The starting design was an antibody Fv modelled against the bacterial ribonuclease VapC, with its three heavy-chain CDR loops and the third light-chain loop set against a helical surface and an adjoining loop.

Target sequence: MILLDTNVLSELARAVPEPNVLAWAGTVTVADLCTTTITEAELRFGLALLPTGKRQAQLTQAVEMVLATVVQHRVLPFDRTAAQAYADLASARRRRGRPVDTADLQIQAIGLAHSVTAIATRNTSDFADCGIPIVNPWQAP

Starting design: VH: QVQLQESGPGLVKPSQTLSLTCSFSGFSFNKITVGVGWIRQPSGKGLEWLAHINDFFRDNYNPSLKSRLTISKDTSKNQVSLKITSVTAADTAVYFCARIDMELRAFDSWGQGTLVTVSS VL: DIQMTQSTSSLSASVGDRVTITCRASQSVRNNLNWYQQKPGKAVKLLIYWASRLHSGVPSRFSGSGSGTDYTLTISSLQQEDFATYFCQQYYSEPITFGQGTKLEIK

A model of the two together, with the target as the first chain:
């Protein structure tokens, strides 16, 4: 399974996604795609911050559609196994003095706990040291 | 420190395309809560919102001007650009770029503005 | 579209005065109402957000109040540097709209 982080999923929800991201999406099997409850929470928070109107309604519908059709509700939880993986990742990062946002570490921990084969993200430097292959859909293969 | 600065052509002839650039520092587009917008002010008149862009959500335009506006970003240069096609004298204004803090729902930091005059 | 109306376009006052500037929305904006200060040749400054929250670095003599459709900006004791144009702005629904402005002048 390939874990899509927030910036990849939000790009796929756009009316006109970046050409490189669309090209990458065409090379993967939909059945292999998933995301996390952390990503869903971030997207729903961003939608709640938008002004009321047609654009907020359209973006809400687009996010719901991407969750239903692109990842087919494969939204992986931050469960107890992920909590153990998080402790290992966060302690290792602190010992190296390389701070990373808590949400990004939680996404990595979920990826480890659920044995994903890759993480797709635009922010490769924050994900690079987790032991999972990282793919940047904005960069051509 | 958050800073924004507009640059533009100063003078544009009617029917041409007006291109504006906002260069900023002290923040980036990597947060879902951050955007950059364009506001203009004709001489002696009020403020008019034109467009804004957020890295996570779709570009948004003032519907009265949407057919003439294009907003774009270059994240690697910390720049946001605005194009206005088919300009007329009514497009003569001071043009501001501003950061949007989406949690505050406000334009919390503004550039000093750049004057654009549309004249033959 | 939500129209924002500042019925007073110009207001004269003296240093030390208590000044109130009003803003009316054509429909409820549910406290999604901001106030800005503009001086010639300077960047516009955010003063108040969420109808009543003071933005960082803004003097405490500025305050905002109101709800629904009717909002006010109050300057409790006017200072020399407060002579400027003041705009209200709603962020409740798109399109984002501004009031016409109220110019505060020396009496």
């Amino acid at each position: 399974m390939i874990l899509l982080d927030t910036n990849v999923l939000s790009e796929l929800a756009r009316a006109v996604p970046e050409p490189n991201v669309l090209a990458w999406a065409g090379t993967v099997t939909v059945a292999d795609l998933c995301t996390t409850t952390i990503t869903e929470a971030e997207l729903r928070f961003g939608l709640a911050l938008l002004p009321t109107g047609k654009r907020q309604a359209q973006l809400t519908q687009a996010v719901e559609m991407v969750l239903a059709t692109v990842v087919q509700h494969r939204v992986l939880p931050f469960d107890r196994t992920a909590a153990q993986a998080y402790a290992d990742l966060a302690s290792a990062r602190r010992r190296r003095g390389r701070p990373v946002d808590t949400a990004d570490l939680q996404i990595q921990a979920i990826g480890l706990a659920h044995s994903v084969t890759a993480i797709a993200t635009r922010n490769t430097s924050d994900f690079a040291d987790c032991g999972i292959p990282i793919v940047n859909p904005w960069q051509a293969p | 420190q958050v800073q924004l600065q507009e640059s533009g052509p100063g003078l544009v002839k009617p029917s041409q395309t007006l291109s504006l650039t906002c260069s900023f520092s002290g923040f980036s587009f990597n947060k879902i809560t951050v955007g950059v917008g364009w506001i203009r002010q004709p001489s002696g008149k009020g403020l008019e919102w034109l467009a804004h862009i957020n890295d996570f959500f779709r570009d948004n335009y003032n519907p009265s001007l949407k057919s003439r506006l294009t907003i774009s970003k270059d994240t690697s240069k910390n720049q946001v650009s605005l194009k206005i096609t088919s300009v007329t004298a009514a497009d003569t204004a001071v043009y501001f770029c501003a950061r949007i803090d989406m949690e505050l729902r406000a334009f919390d930091s503004w550039g000093q503005g750049t004057l654009v005059t549309v004249s033959s | 579209d939500i129209q924002m109306t500042q019925s007073t376009s110009s207001l004269s006052a003296s240093v030390g005065d208590r000044v109130t500037i009003t803003c009316r929305a054509s429909q409820s904006v549910r406290n999604n109402l901001n106030w800005y200060q503009q001086k010639p040749g300077k960047a516009v400054k955010l003063l108040i957000y969420w109808a009543s929250r003071l933005h960082s670095g803004v003097p405490s003599r500025f305050s905002g109040s109101g709800s629904g459709t009717d909002y006010t900006l109050t300057i409790s004791s006017l200072q020399q540097e407060d002579f400027a144009t003041y705009f209200c702005q709603q962020y409740y629904s798109e399109p984002i709209t501004f009031g016409q402005g109220t110019k505060l002048e020396i009496k």

All structures were computed, and every statement about binding is a prediction drawn from a modelled interface, not a measurement. Antibody residues are marked heavy or light and numbered sequentially along each chain.

Heavy Phe57 lay against target Gly46, Leu47 and Leu59, while heavy Ile32, Thr33, Met102 and Glu103 covered more of the largely hydrophobic stretch from target Phe45 to Leu50. Heavy Phe56 met target Thr6 and Asn7. Light residues 91 to 94 ran along target Pro51 and Thr52, and both chains reached target Arg55.

In round 1, light tyrosine 91 to phenylalanine and light tyrosine 92 to asparagine were together predicted to be harmful. Light Tyr91 had rested on target Pro51, and light Tyr92 had shared a backbone hydrogen bond with target Thr52. The variant could not be placed reliably, and the effects of the two mutations could not be separated. The starting design remained the current lead.

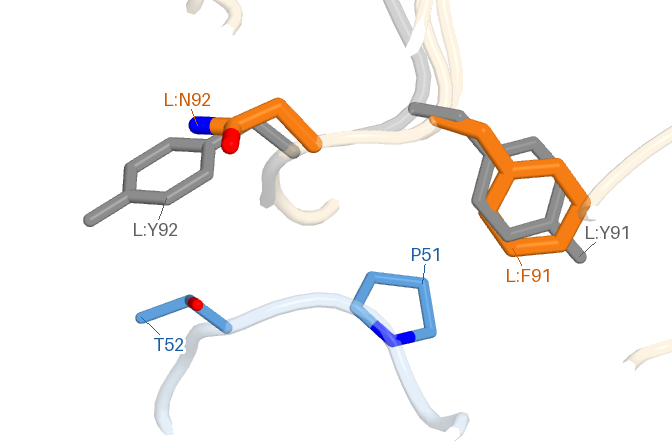
Light tyrosine 91 to phenylalanine and tyrosine 92 to asparagine are shown by target Pro51 and Thr52, with old side chains gray, new ones orange and target residues blue. In every panel, a dashed line is a polar contact in that particular model; some don't hold up in repeat predictions, and the text doesn't count them.

Round 2 changed heavy asparagine 60 to isoleucine, and predicted affinity stayed about level. The asparagine had leaned on target Arg55, whereas the isoleucine only grazed target Leu50 and Arg55. Added hydrophobicity seemed to offer little without close contact, and the mutation was not kept.

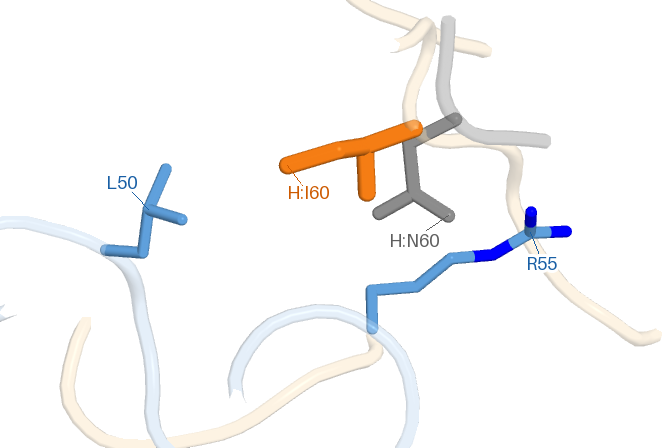
Heavy asparagine 60 to isoleucine is shown beside target Leu50 and Arg55.

With light tyrosine 91 to valine in round 3, predicted affinity fell sharply. The tyrosine had contacted target Pro51, a pairing in which an aromatic ring can offer proline a broad, flat surface. A short, branched valine probably could not replace what tyrosine supplied, although no dependable structure was available to confirm this. The current lead was unchanged.

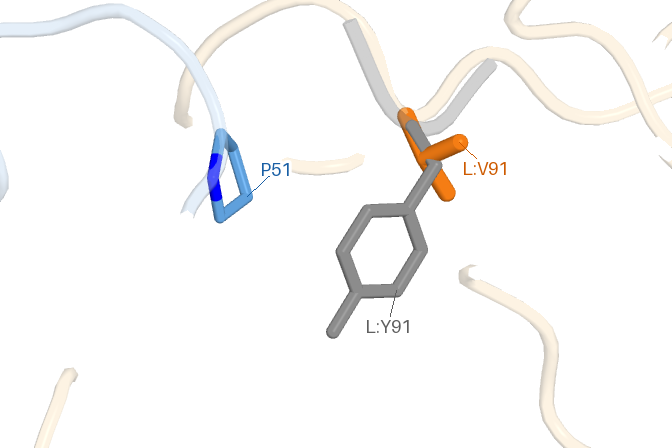
Light tyrosine 91 to valine is overlaid on the earlier design's pose near target Pro51.

Heavy phenylalanine 57 to histidine, in round 4, was expected to reduce affinity and was dropped. The phenyl ring had occupied a nonpolar patch formed by target Gly46, Leu47 and Leu59. The variant's binding geometry was uncertain, but a smaller, more polar ring plausibly suited those leucines less well.

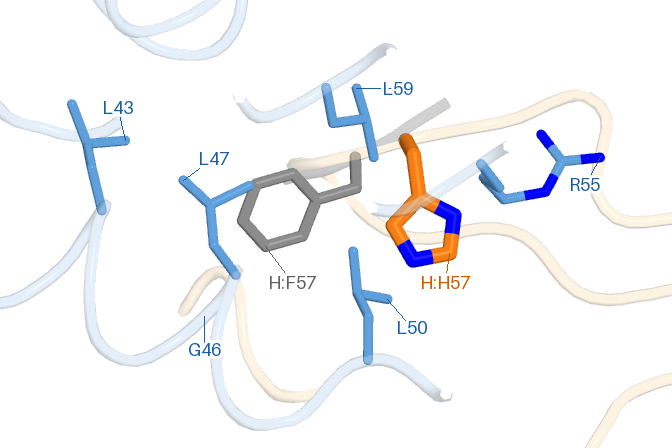
Heavy phenylalanine 57 to histidine is shown among target Leu43, Gly46, Leu47, Leu50, Arg55 and Leu59.

Round 5 combined heavy glutamate 103 to aspartate with heavy arginine 105 to glutamate, and predicted affinity fell. Heavy Glu103 had lain along target Phe45 and Leu49, while heavy Arg105 had hydrogen-bonded to the backbone of target Ala48 and Leu49. Aspartate has less reach, and glutamate cannot donate hydrogen bonds as arginine does. Either change could have been responsible, and the new contacts were unresolved. Neither was retained.

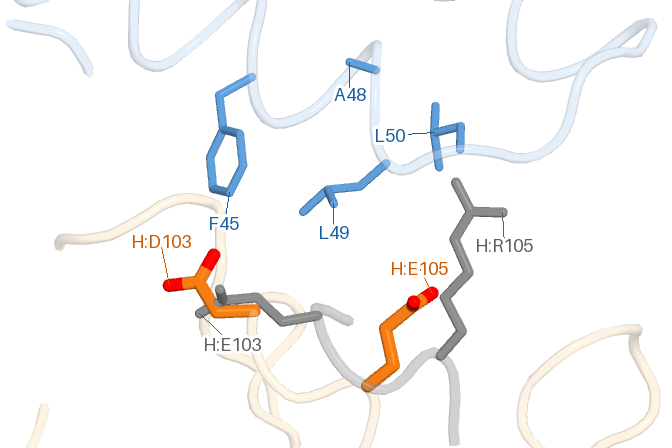
Heavy glutamate 103 to aspartate and arginine 105 to glutamate are shown with target Phe45, Ala48, Leu49 and Leu50.

In round 6, heavy asparagine 60 to tryptophan was predicted to be helpful. The tryptophan kept the contact with target Arg55 and added one with target Leu50. Its large indole ring apparently spanned a surface that isoleucine had only skimmed, which suggested that size and shape mattered beyond hydrophobicity. Elsewhere, heavy Phe57 gained a backbone hydrogen bond to target Arg55, and light Glu94 lost its close packing against that arginine. This variant became the current lead.

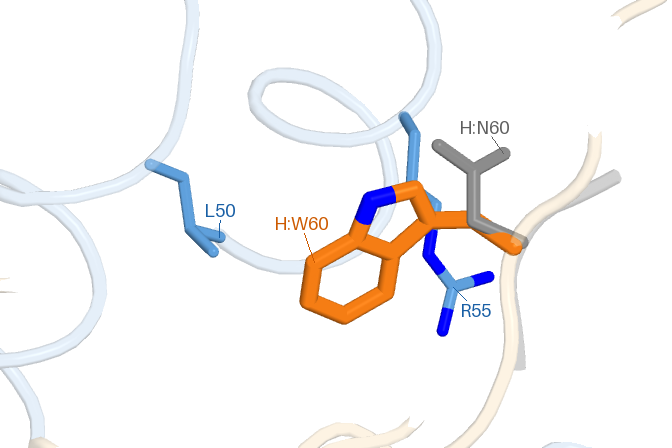
Heavy asparagine 60 to tryptophan is shown beside target Leu50 and Arg55.

Light serine 93 to phenylalanine, in round 7, was expected to reduce affinity greatly. The serine had sat against target Thr52, between light Tyr92 and Glu94, both hydrogen-bonded to that threonine's backbone. A bulky ring may have disturbed this close approach, though the modelling settled on no clear arrangement. Serine was kept.

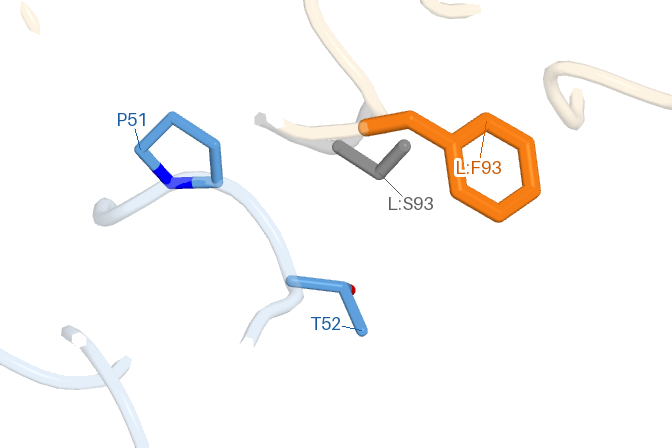
Light serine 93 to phenylalanine is overlaid on the earlier design's pose near target Pro51 and Thr52.

Round 8 changed heavy phenylalanine 56 to tyrosine, and predicted affinity rose. In the current lead the phenylalanine touched target Thr6, Asn7 and Ser10, and the tyrosine touched the same residues. Its hydroxyl may have suited this polar patch, although no new hydrogen bond appeared there. Heavy Asp59 also gained a salt bridge to target Arg55, so the benefit may have been partly indirect. The mutation joined heavy Trp60 in the current lead.

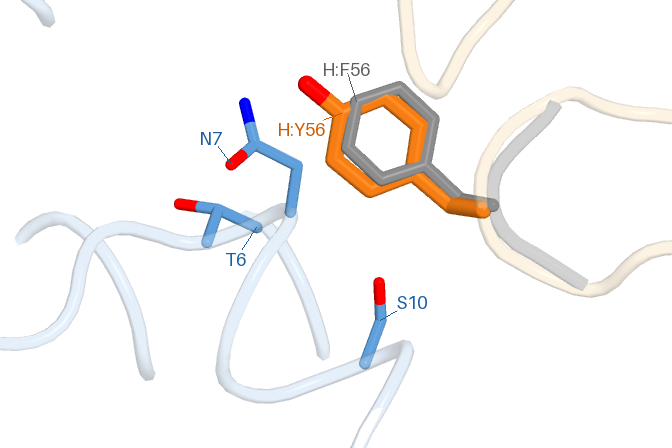
Heavy phenylalanine 56 to tyrosine is shown with target Thr6, Asn7 and Ser10.

In round 9, heavy aspartate 59 to leucine was predicted to be very harmful. The aspartate had held target Arg55 through a backbone hydrogen bond and the salt bridge. No trustworthy pose emerged for the variant, but a nonpolar side chain was presumably a poor substitute for a carboxylate beside this positive charge. The mutation was discarded.

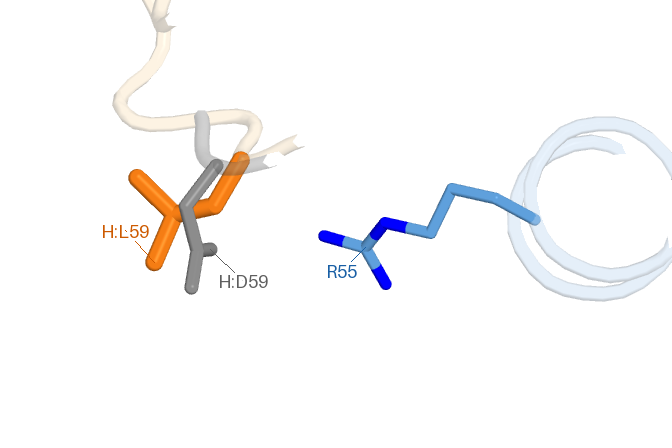
Heavy aspartate 59 to leucine is overlaid on the earlier design's pose beside target Arg55.

Heavy methionine 102 to asparagine followed in round 10, with a steep fall in predicted affinity. The flexible, nonpolar methionine had fitted against target Leu49 and Leu50. A short polar amide would probably cover these leucines poorly, although its actual placement could not be established. The current lead kept its methionine.

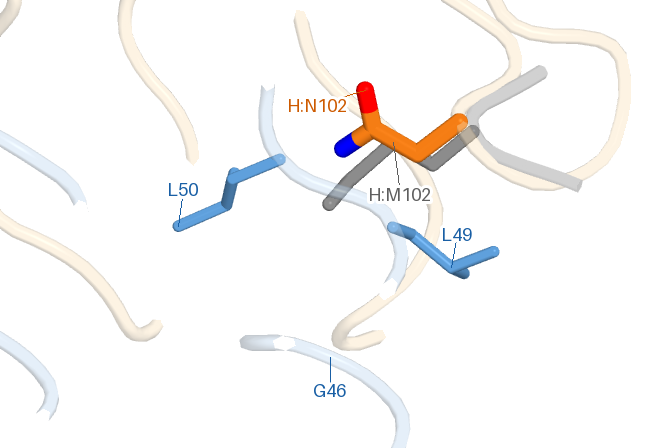
Heavy methionine 102 to asparagine is shown with target Gly46, Leu49 and Leu50.

Round 11 tested heavy isoleucine 32 to alanine, which was expected to reduce affinity substantially. In the current lead the isoleucine pressed against target Leu43 and Gly46. Alanine no longer reached that leucine and made only glancing contact with target Gly46 and Leu49. The loss of hydrophobic bulk against the helix was the likely cause, and the mutation was rejected.

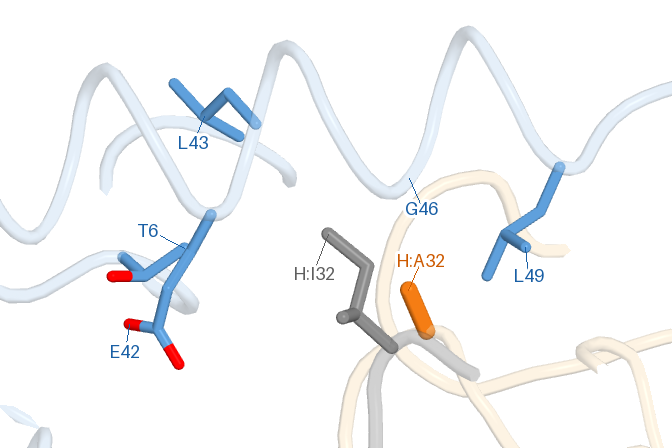
Heavy isoleucine 32 to alanine is shown near target Thr6, Glu42, Leu43, Gly46 and Leu49.

In round 12, light tyrosine 91 to phenylalanine was tried alone and was predicted to be strongly harmful. Only the hydroxyl was removed, yet the complex could no longer be modelled with confidence. The tyrosine's contact with target Pro51 did not explain this sensitivity. Taken with the valine result, it suggested that the position favored tyrosine specifically, which the current lead retained.

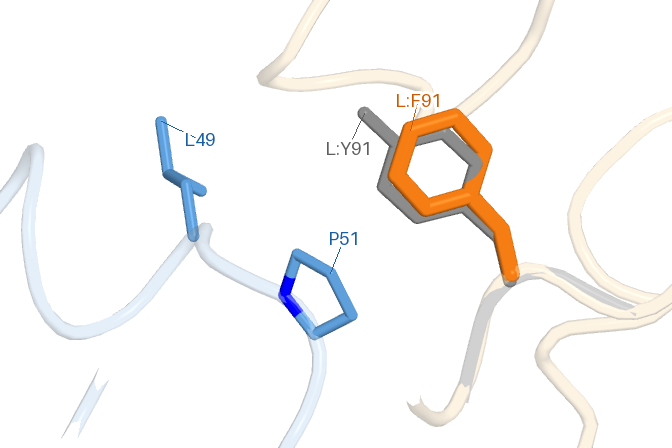
Light tyrosine 91 to phenylalanine is overlaid on the earlier design's pose near target Leu49 and Pro51.

When round 13 changed heavy aspartate 59 to asparagine, predicted affinity fell by a large margin. The backbone hydrogen bond to target Arg55 survived, but the salt bridge did not. Because asparagine is close to aspartate in size, and leucine had also fared badly, the negative charge appeared to matter here. Aspartate stayed in place.

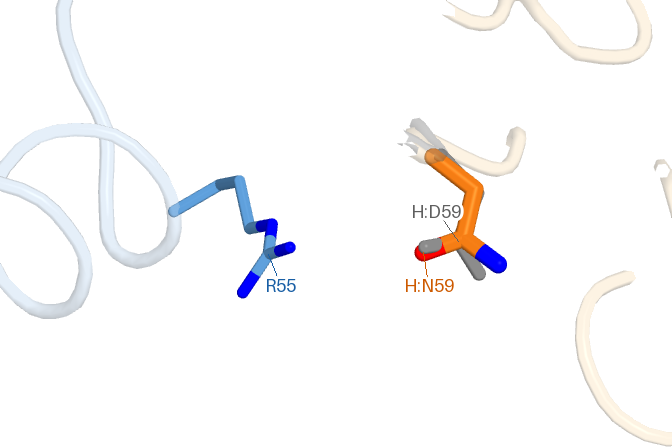
Heavy aspartate 59 to asparagine is shown beside target Arg55.

Round 14 paired heavy arginine 58 to glycine with light isoleucine 96 to leucine, a combination expected to enhance affinity. Heavy Arg58 had lain against the similarly charged target Arg14, whereas glycine only brushed target Arg14 and Arg55. Light Ile96 had made no steady target contact, but leucine reached target Pro51. Relief of repulsion, the added nonpolar contact or both could have accounted for the gain. It came even though heavy Lys73 was again close to target Arg14 and heavy Asp59 lost its salt bridge, which suggested that the bridge itself was not essential in every setting. Both mutations were carried forward.

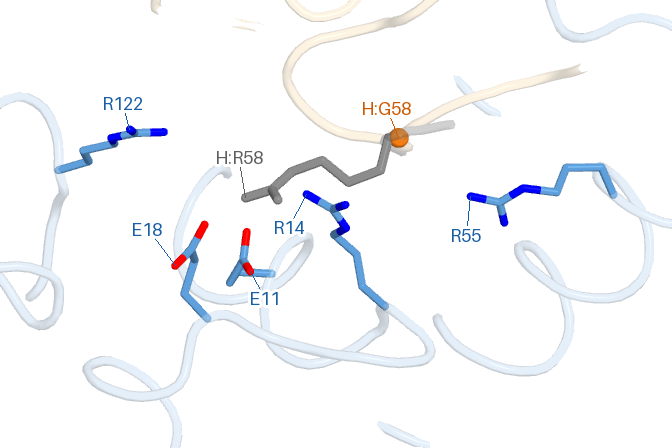
Heavy arginine 58 to glycine is shown with target Glu11, Arg14, Glu18, Arg55 and Arg122.

The round 14 variant was the best design overall, with predicted affinity far above that of the start and a confidently modelled interface. It carried heavy Tyr56, Gly58 and Trp60 together with light Leu96.

Final design: VH: QVQLQESGPGLVKPSQTLSLTCSFSGFSFNKITVGVGWIRQPSGKGLEWLAHINDYFGDWYNPSLKSRLTISKDTSKNQVSLKITSVTAADTAVYFCARIDMELRAFDSWGQGTLVTVSS VL: DIQMTQSTSSLSASVGDRVTITCRASQSVRNNLNWYQQKPGKAVKLLIYWASRLHSGVPSRFSGSGSGTDYTLTISSLQQEDFATYFCQQYYSEPLTFGQGTKLEIK

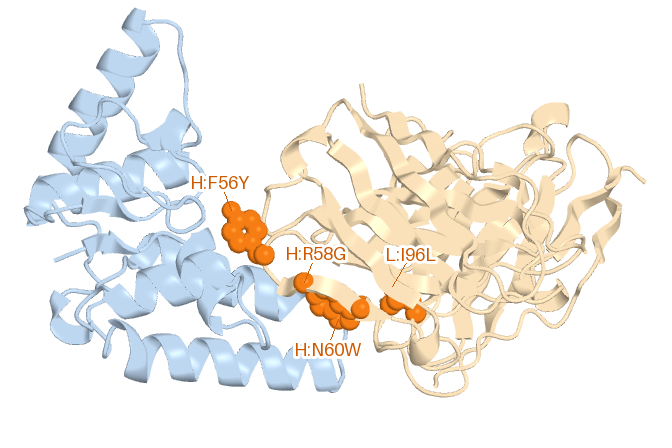
The whole final complex is shown with the target in pale blue, the antibody in pale orange and the side chains that differ from the start as orange spheres.

Overall, the predictions favored substantial nonpolar side chains over the target's leucine-rich surface: heavy Ile32 on target Leu43, heavy Met102 on target Leu49, heavy Phe57 among the surrounding leucines, and heavy Trp60 across target Leu50, Arg55 and Leu59. At the polar margins, they favored heavy Tyr56 by target Thr6, Asn7 and Ser10, and the negatively charged heavy Asp59 near target Arg55. Along target Pro51 and Thr52, the preferred arrangement kept light Tyr91, a small residue at light 93, and backbone hydrogen bonds from light Tyr92 and Glu94. Heavy Gly58 and light Leu96 were supported only as a pair, as was keeping heavy Glu103 and Arg105. The predictions argued against shrinking the hydrophobic contact residues or making them polar, neutralizing heavy Asp59, removing the hydroxyl of light Tyr91, and placing a bulky ring beside target Thr52.